Researcher: How can a nanobody grip a patch of helix, strand and loop where greasy side chains lie among asparagines, charged groups and exposed backbone? That is the problem at this site on a nucleotidyltransferase family protein from the TACK group.

Target: MITAIILAAGASKRFGRNKLLEMMYGKPMIRWTIESALNSMVNEVIVVLGFEAERVAETIKDLPCKVVVNENYEEGMSSSVKCGLRNTMNKSMAILVIPGDCPLIRSEDINKVINRYLESRKPIVIATHKGRRGHPILISREIFEEVLRISEEGMGLKEVIKKHEGEIAYAETENEGVTIDIDSPEDLKESIKLIRS

Starting nanobody: EVQLVESGGGLVQPGGSLRLSCAASGFTIRDAPMAWYRQAPGKGRELVAGIGWLGGLFYADSVKGRFTISRDNAKNTLYLQMNSLRPEDTAVYYCAATEPSPELYIAPQHWGQGTLVTVSS

Predicted complex (target, then binder):
């Protein structure tokens, strides 16, 4: 079983409002990200909410995904990764970590990561575009316990990835969207131009 | 009890066609993610084609344009139409399904026993 964990708990302080609720062609940003995961070959989608969880949950309540609320979301992204992992670790052989602010990731990209994992059996698989690392990031069950020990002080998943540098497989994609997250209104404008191209 | 039974494998010449079937029992496939995987001798398992939670279709690059996944909800059966077959398509083909959990659980993937496809000149 392969589980996508959508990280959607952040407060969007730099954006000035909840960026996950920003409309892109009449659809909230978070729905683009979640629907790409649901249209991929993952078996399960877990959405980790935090900041304004009720508002975000309302926009996705019709989707066949599991919603979990990280009450410790203010501790940072590491706490949300662990929250998502705890909800599936006894069943999943691997998780895919996908930030909710990456609406340009397509189901095809997610499937390339899955296939690269099945082919290589490496414990970490990272989507790339033109050699640049992005998302999804697949993490296999054999390193779940290390992921449970991450913290923001320890630099989160980057620490685990660095520790396993020799065990990483890369899923090269044709989609620059695997390296794009939305942090500002300008990023949003650029992403709207790309999401239908 | 959930069961997936593949059929339709066999020996075929390059350029030929086969249609694989996967009859499901013990659950309704209508809303379940389903996929075809294959495993050649000495190789890892490859995801070949699938249907996601929202009905999205997936094809591996190696089969795109040649293979078609479909399902017949009335017969509770998944199909893989394989055209323009090549020697590198030789593998055991497995049907897989994810049974939806009624609560917070997702049941493990269920697997068939596999059906052998041999493409040989």
């Amino acid at each position: 079983m392969i589980t996508a964990i959508i990280l959607a708990a952040g407060a969007s302080k730099r954006f000035g409002r909840n960026k996950l609720l920003e409309m892109m062609y009449g659809k909230p940003m978070i729905r683009w990200t979640i629907e790409s995961a649901l249209n991929s070959m993952v078996n399960e989608v877990i959405v980790v909410l935090g900041f304004e969880a009720e508002r975000v949950a309302e926009t996705i309540k019709d989707l066949p995904c599991k919603v979990v609320v990280n009450e410790n979301y203010e501790e940072g992204m590491s706490s949300s990764v662990k929250c998502g992992l705890r909800n599936t670790m006894n069943k999943s052989m691997a998780i895919l970590v996908i930030p909710g602010d990456c609406p340009l990731i397509r189901s095809e990209d997610i499937n390339k990561v899955i296939n690269r994992y099945l082919e290589s059996r490496k414990p970490i698989v990272i989507a790339t575009h033109k050699g640049r690392r992005g998302h999804p990031i697949l993490i296999s069950r054999e390193i779940f316990e290390e992921v449970l020990r991450i913290s923001e002080e320890g630099m989160g998943l980057k620490e685990v990835i660095k520790k396993h540098e020799g065990e990483i497989a890369y899923a090269e994609t044709e989609n620059e969207g695997v390296t794009i997250d939305i942090d500002s209104p300008e990023d949003l404008k650029e992403s709207i131009k790309l999401i239908r191209s | 009890e959930v069961q997936l039974v593949e059929s339709g494998g066999g020996l075929v010449q390059p350029g030929g066609s086969l249609r694989l079937s996967c009859a499901a029992s013990g659950f309704t496939i209508r809303d379940a993610p389903m996929a075809w995987y294959r495993q050649a001798p000495g190789k890892g398992r490859e995801l070949v084609a699938g249907i996601g939670w929202l009905g999205g279709l997936f094809y591996a690059d190696s089969v795109k344009g040649r293979f078609t996944i479909s399902r017949d909800n009335a017969k509770n059966t998944l199909y893989l139409q394989m055209n323009s077959l090549r020697p590198e398509d030789t593998a055991v083909y497995y049907c897989a399904a994810t049974e939806p959990s009624p609560e917070l659980y997702i049941a493990p993937q269920h697997w068939g026993q596999g059906t052998l496809v041999t493409v040989s000149s």

Modeller: It has to cover the nonpolar atoms while giving buried polar groups hydrogen-bond partners. All structures and outcomes here are computed predictions, not laboratory measurements. Numbering is sequential along each chain, with no antibody scheme.

At the start, the binder's CDR2 residues Trp53 and Leu54 lie against target Leu38 and Pro64, while binder Leu47 and Phe58 cover target Met41. In CDR3, Thr98 hydrogen-bonds to target Asn43.

Researcher: What does p.Met34Ile + p.Gly50Arg do to the binder?

Modeller: It ranks far worse than the start, which remains the running best. Met34 in CDR1 and Gly50 in CDR2 both graze target Met41, and the variant has no reliable bound arrangement. A long, charged arginine may fit poorly there, but the edits' effects cannot be separated.

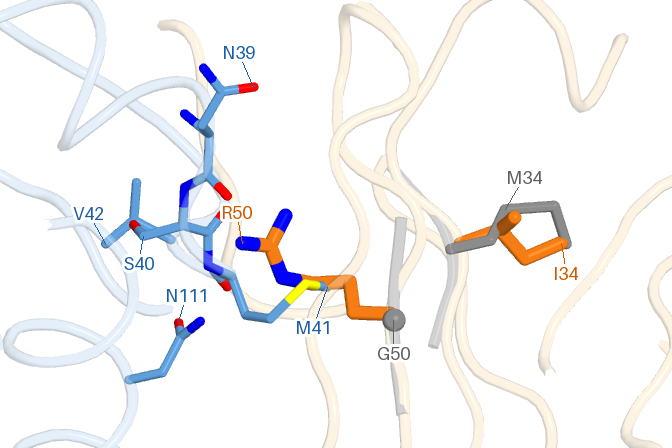
The p.Met34Ile + p.Gly50Arg variant is laid onto the earlier pose, with old side chains gray, new ones orange, and target Asn39 to Val42 and Asn111 blue. Dashes in these pictures mark polar contacts in a single prediction; the text follows the consensus of the predictions, so the two can differ.

Researcher: And p.Gly50Ile alone?

Modeller: Predicted binding is greatly reduced. Glycine's light touch on target Met41 gives way to a complex that cannot be placed with confidence. Isoleucine suits methionine chemically, so the trouble is probably space or backbone shape.

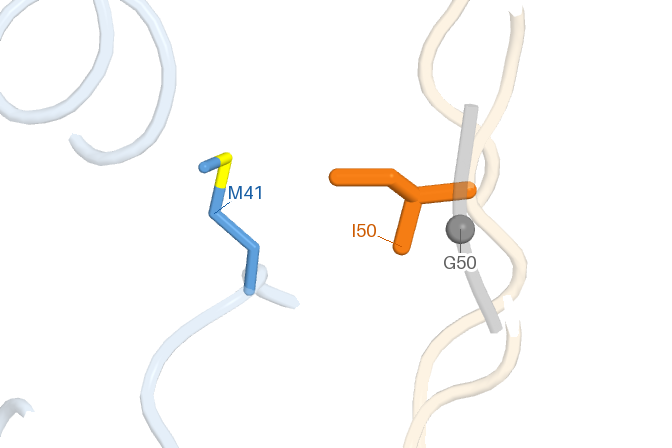
The p.Gly50Ile edit is shown beside target Met41.

Researcher: What about p.Gly52Ala, also in CDR2?

Modeller: It ranks far better and becomes the running best. Glycine only skims target Leu38, Ser40 and Met41, whereas alanine rests against Asn39 and Ser40. Binder Gln109 also gains a hydrogen bond to the backbone of target Met1. The methyl group plausibly fills a small gap and steadies the loop.

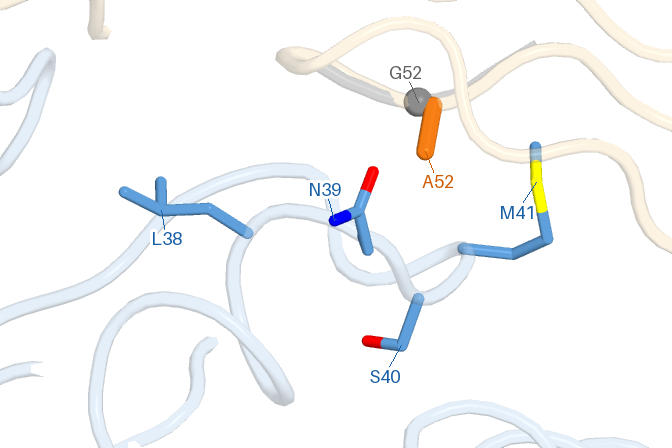
The p.Gly52Ala edit is shown with target Leu38, Asn39, Ser40 and Met41.

Researcher: With Ala52 in place, how does p.Tyr105Asn + p.Ala107Phe fare?

Modeller: Predicted binding is improved, and both CDR3 edits carry forward. Neither old residue has a consistent partner; now Asn105 meets target Lys66 and Phe107 meets target Glu44. Even charged side chains offer carbon stems to lean on. That apparently outweighs losing binder Tyr37's contact with target Leu118 and the hydrogen bonds from binder Leu47 and Gln109 to target Asn115 and Met1. This variant cannot divide the credit.

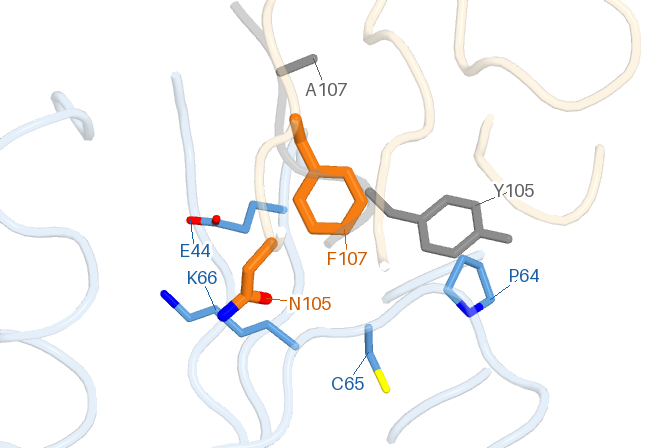
The p.Tyr105Asn + p.Ala107Phe edits appear with target Glu44, Pro64, Cys65 and Lys66.

Researcher: What happens with p.Gly50Met?

Modeller: The variant ranks far worse than the running best. Methionine makes fuller contact with target Met41, and binder Phe58 reaches target Ser40. However, binder Ala52 leaves Ser40, and binder Leu54 loses a backbone hydrogen bond to target Leu38. The added bulk seems to displace CDR2.

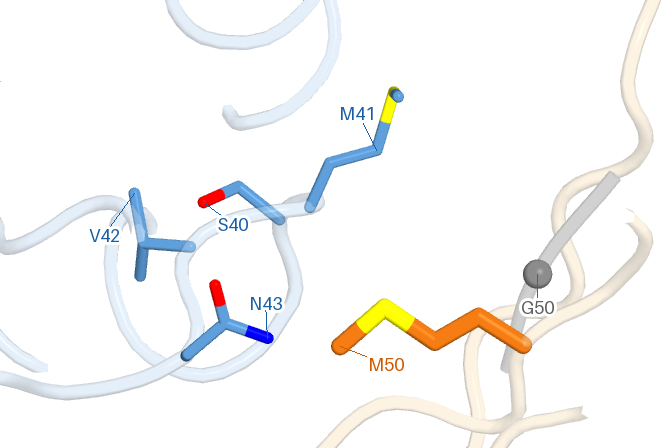
The p.Gly50Met edit appears with target Ser40, Met41, Val42 and Asn43.

Researcher: And the smaller p.Gly50Ser?

Modeller: That also ranks far worse. Serine keeps no lasting contact with the target, not even glycine's brush with Met41. So small a contact change does not explain the drop.

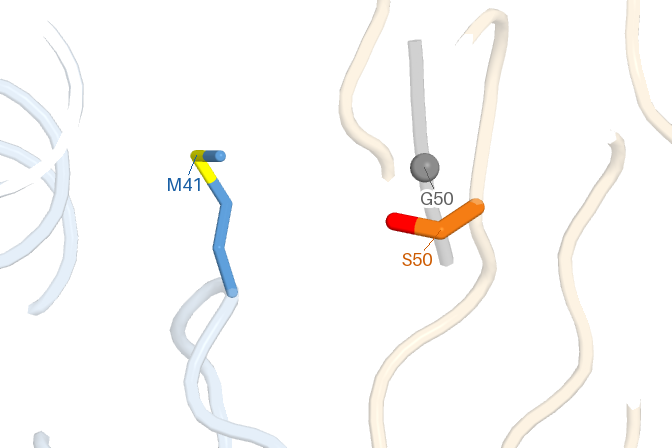
Target Met41 is drawn alongside p.Gly50Ser.

Researcher: Next door, what does p.Ile51Asp do?

Modeller: It sharply reduces predicted binding. Either residue scarcely reaches target Met41, but binder Leu54's backbone bond to target Leu38 disappears. Isoleucine here usually faces the nanobody's core, so a charge may unsettle CDR2 from beneath.

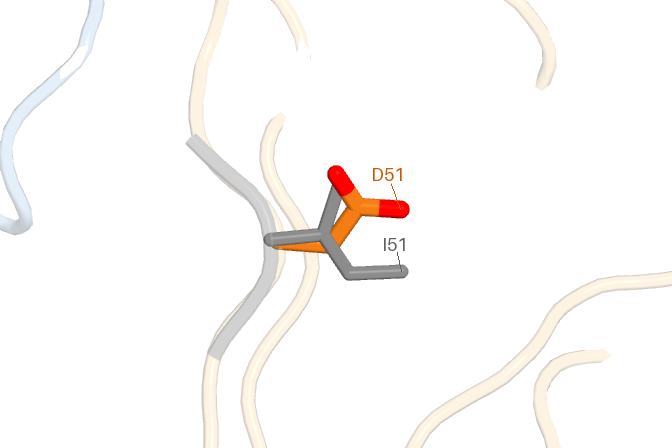
The p.Ile51Asp edit is shown with no target residue near enough to draw.

Researcher: How about p.Gly50Ala + p.Leu54Tyr?

Modeller: The pair ranks far worse. Beforehand, Gly50 grazes target Met41, and Leu54 lies along target Glu35, Leu38 and Asn39 with its backbone bond intact. Afterwards, no dependable placement emerges. Either enlargement could crowd the interface.

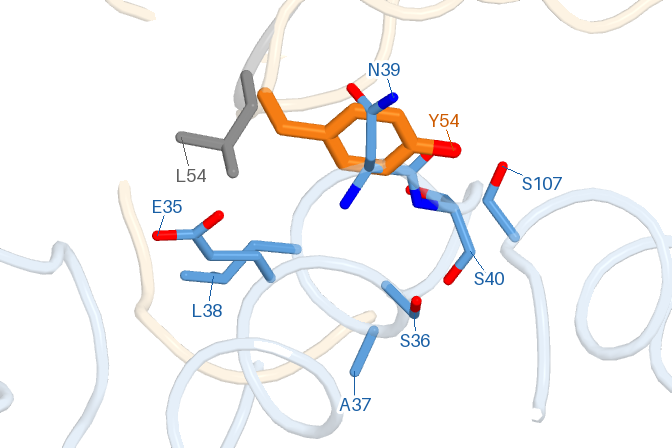
The p.Leu54Tyr edit is overlaid on the earlier pose, near target Glu35 to Ser40 and Ser107.

Researcher: What does the reversal p.Ala52Gly give?

Modeller: Much reduced predicted binding, so alanine stays. Its snug contact with target Asn39 and Ser40 becomes glancing, and binder Leu54's backbone bond to target Leu38 goes. This suggests that the methyl helps seat its neighbours too.

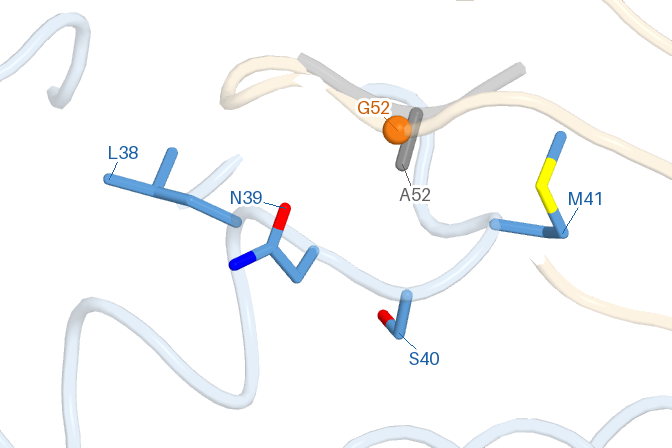
The p.Ala52Gly edit is drawn against target Leu38, Asn39, Ser40 and Met41.

Researcher: And p.Trp53Phe + p.Leu54Ala?

Modeller: This variant ranks far worse. Phe53 retains the packing and backbone bond with target Leu38 and touches target Asn43. It lacks tryptophan's ring NH, however, and loses both the hydrogen bond to Asn43's backbone and the contact with target Pro64. Of leucine's partners, Ala54 keeps only target Asn39. Both edits may contribute.

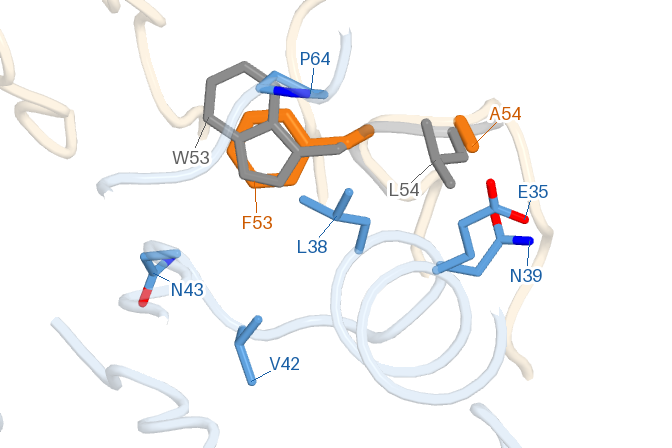
The p.Trp53Phe + p.Leu54Ala edits are shown with target Glu35, Leu38, Asn39, Asn43 and Pro64.

Researcher: In CDR3, what does p.Pro100Arg do?

Modeller: It ranks better and joins the running best. Proline has no steady partner, while arginine hydrogen-bonds to the backbone of target Leu63 and lies against target Pro64. Binder Thr98 also gains packing with target Asn43, and binder Phe107 with Pro64. Arginine's long stem and hydrogen-donating tip seem suited to this loop's mix of hydrocarbon and carbonyls.

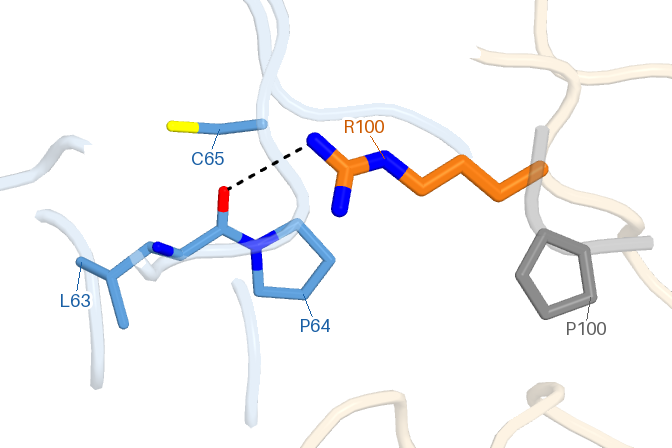
The p.Pro100Arg edit appears beside target Leu63, Pro64 and Cys65.

Researcher: How does p.Ala35Tyr in CDR1 compare?

Modeller: Predicted binding is greatly reduced. Alanine just brushes target Met41; tyrosine hydrogen-bonds to target Asn43. Meanwhile, binder Thr98 loses its bond and packing with that asparagine, and binder Phe58 leaves target Asn111. The ring probably gains its bond by displacing an existing partner.

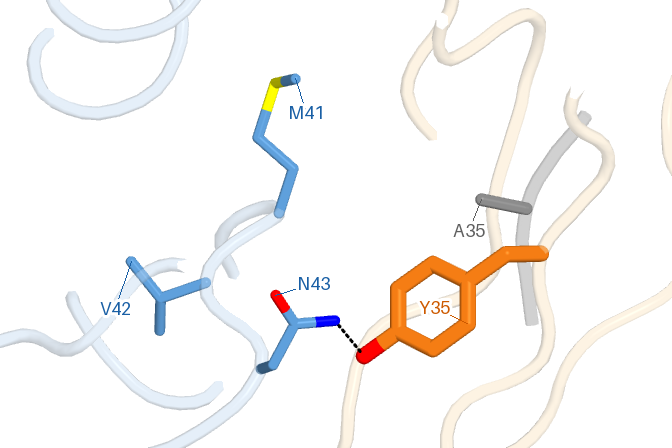
The p.Ala35Tyr edit is shown with target Met41, Val42 and Asn43.

Researcher: What about p.Ala52Tyr + p.Trp53Ile?

Modeller: It ranks far worse. Ala52 otherwise sits on target Asn39 and Ser40, and Trp53 engages target Leu38, Asn43 and Pro64, but this variant has no trustworthy pose for comparison. Tyrosine may overfill the gap, and isoleucine lacks tryptophan's broad ring and side-chain donor.

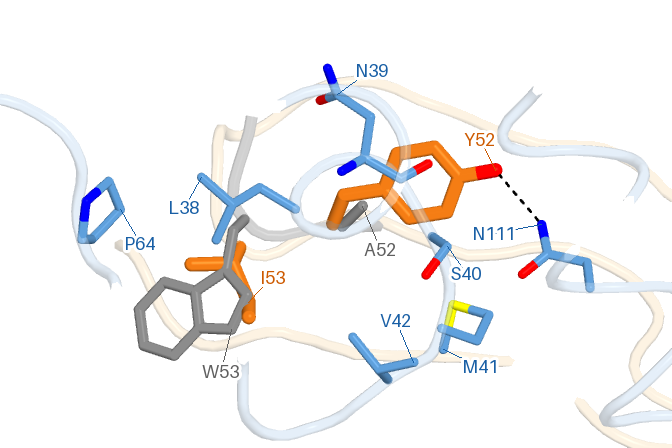
The p.Ala52Tyr + p.Trp53Ile edits appear with target Leu38 to Val42, Pro64 and Asn111.

Researcher: And p.Phe107Leu?

Modeller: Predicted binding is reduced. In the running best, phenylalanine spans target Glu44, Pro64 and Cys65, whereas leucine reaches only Glu44. Both are hydrophobic, so the ring's breadth is the likely advantage.

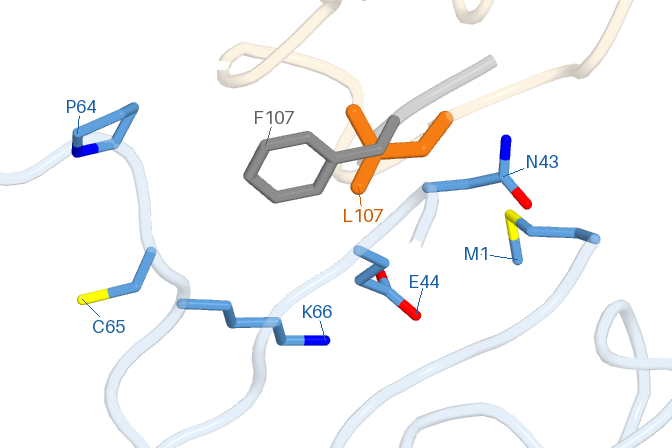
The p.Phe107Leu edit is drawn among target Met1, Asn43, Glu44 and Pro64 to Lys66.

Researcher: What follows from p.Thr98Pro?

Modeller: The variant ranks far worse. Proline still touches target Asn43 but, having neither a hydroxyl nor a backbone NH, loses the hydrogen bond. Binder Arg100 also releases target Leu63, and binder Phe107 leaves target Pro64 and Cys65, which suggests a reshaped CDR3.

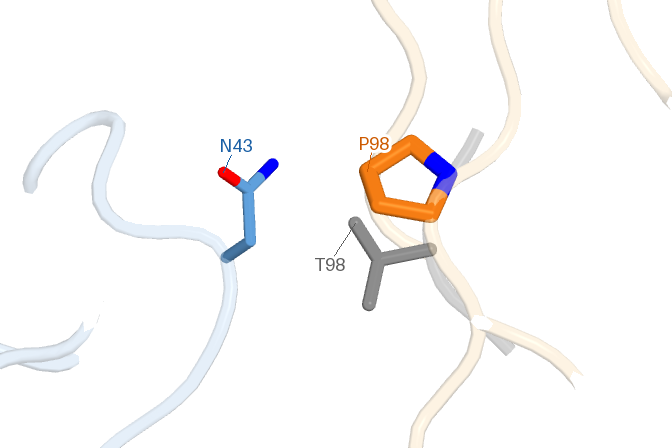
The p.Thr98Pro edit is shown beside target Asn43.

Researcher: How does p.Ala52Gly fare with Arg100 present?

Modeller: Again it ranks far worse. Glycine only skims target Leu38 through Met41, and binder Leu54 loses its backbone bond to Leu38. Binder Arg100's bond to target Leu63 and binder Phe107's contact with target Pro64 also vanish, so the seating of CDR2 may affect CDR3.

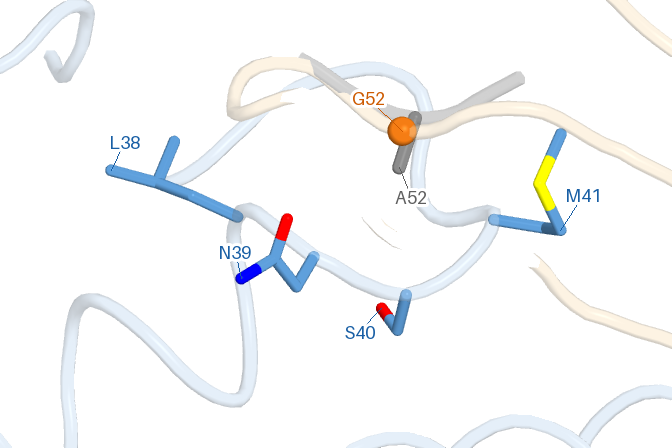
Target Leu38, Asn39, Ser40 and Met41 are drawn with p.Ala52Gly.

Researcher: Which design ranks best overall?

Modeller: The one carrying p.Gly52Ala + p.Pro100Arg + p.Tyr105Asn + p.Ala107Phe. It ranks far better than the start and has a confidently predicted interface.

Its sequence: EVQLVESGGGLVQPGGSLRLSCAASGFTIRDAPMAWYRQAPGKGRELVAGIAWLGGLFYADSVKGRFTISRDNAKNTLYLQMNSLRPEDTAVYYCAATERSPELNIFPQHWGQGTLVTVSS

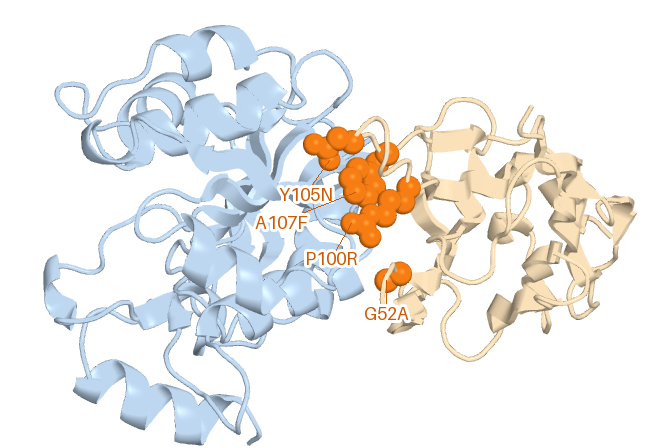
The whole final complex shows the target in pale blue, the binder in pale orange and the side chains that differ from the start as orange spheres.

Researcher: What does this target want from a binder?

Modeller: The predictions favor a close CDR2 fit along target Leu38 to Asn43. On the binder, that means no side chain at position 50, a methyl at 52, and hydrophobic Ile51 as likely support. Trp53 supplies a broad ring and a donor, and Leu54 adds nonpolar surface, with both bonding to the backbone of target Leu38, though neither is edited alone. Binder Leu47 and Phe58 cover target Met41.

In CDR3, they favor hydrogen-bonding Thr98 at target Asn43, a long donor such as Arg100 at target Leu63's backbone, and aromatic Phe107 across target Glu44, Pro64 and Cys65. Binder Asn105 meets target Lys66, but its separate value is unknown.

They disfavor bulk at binder positions 35 and 50, aspartate at 51, glycine at 52, proline at 98 and leucine at 107. An added contact appears to be a poor trade when it breaks the hydrogen bonds already made to target Leu38 or Asn43.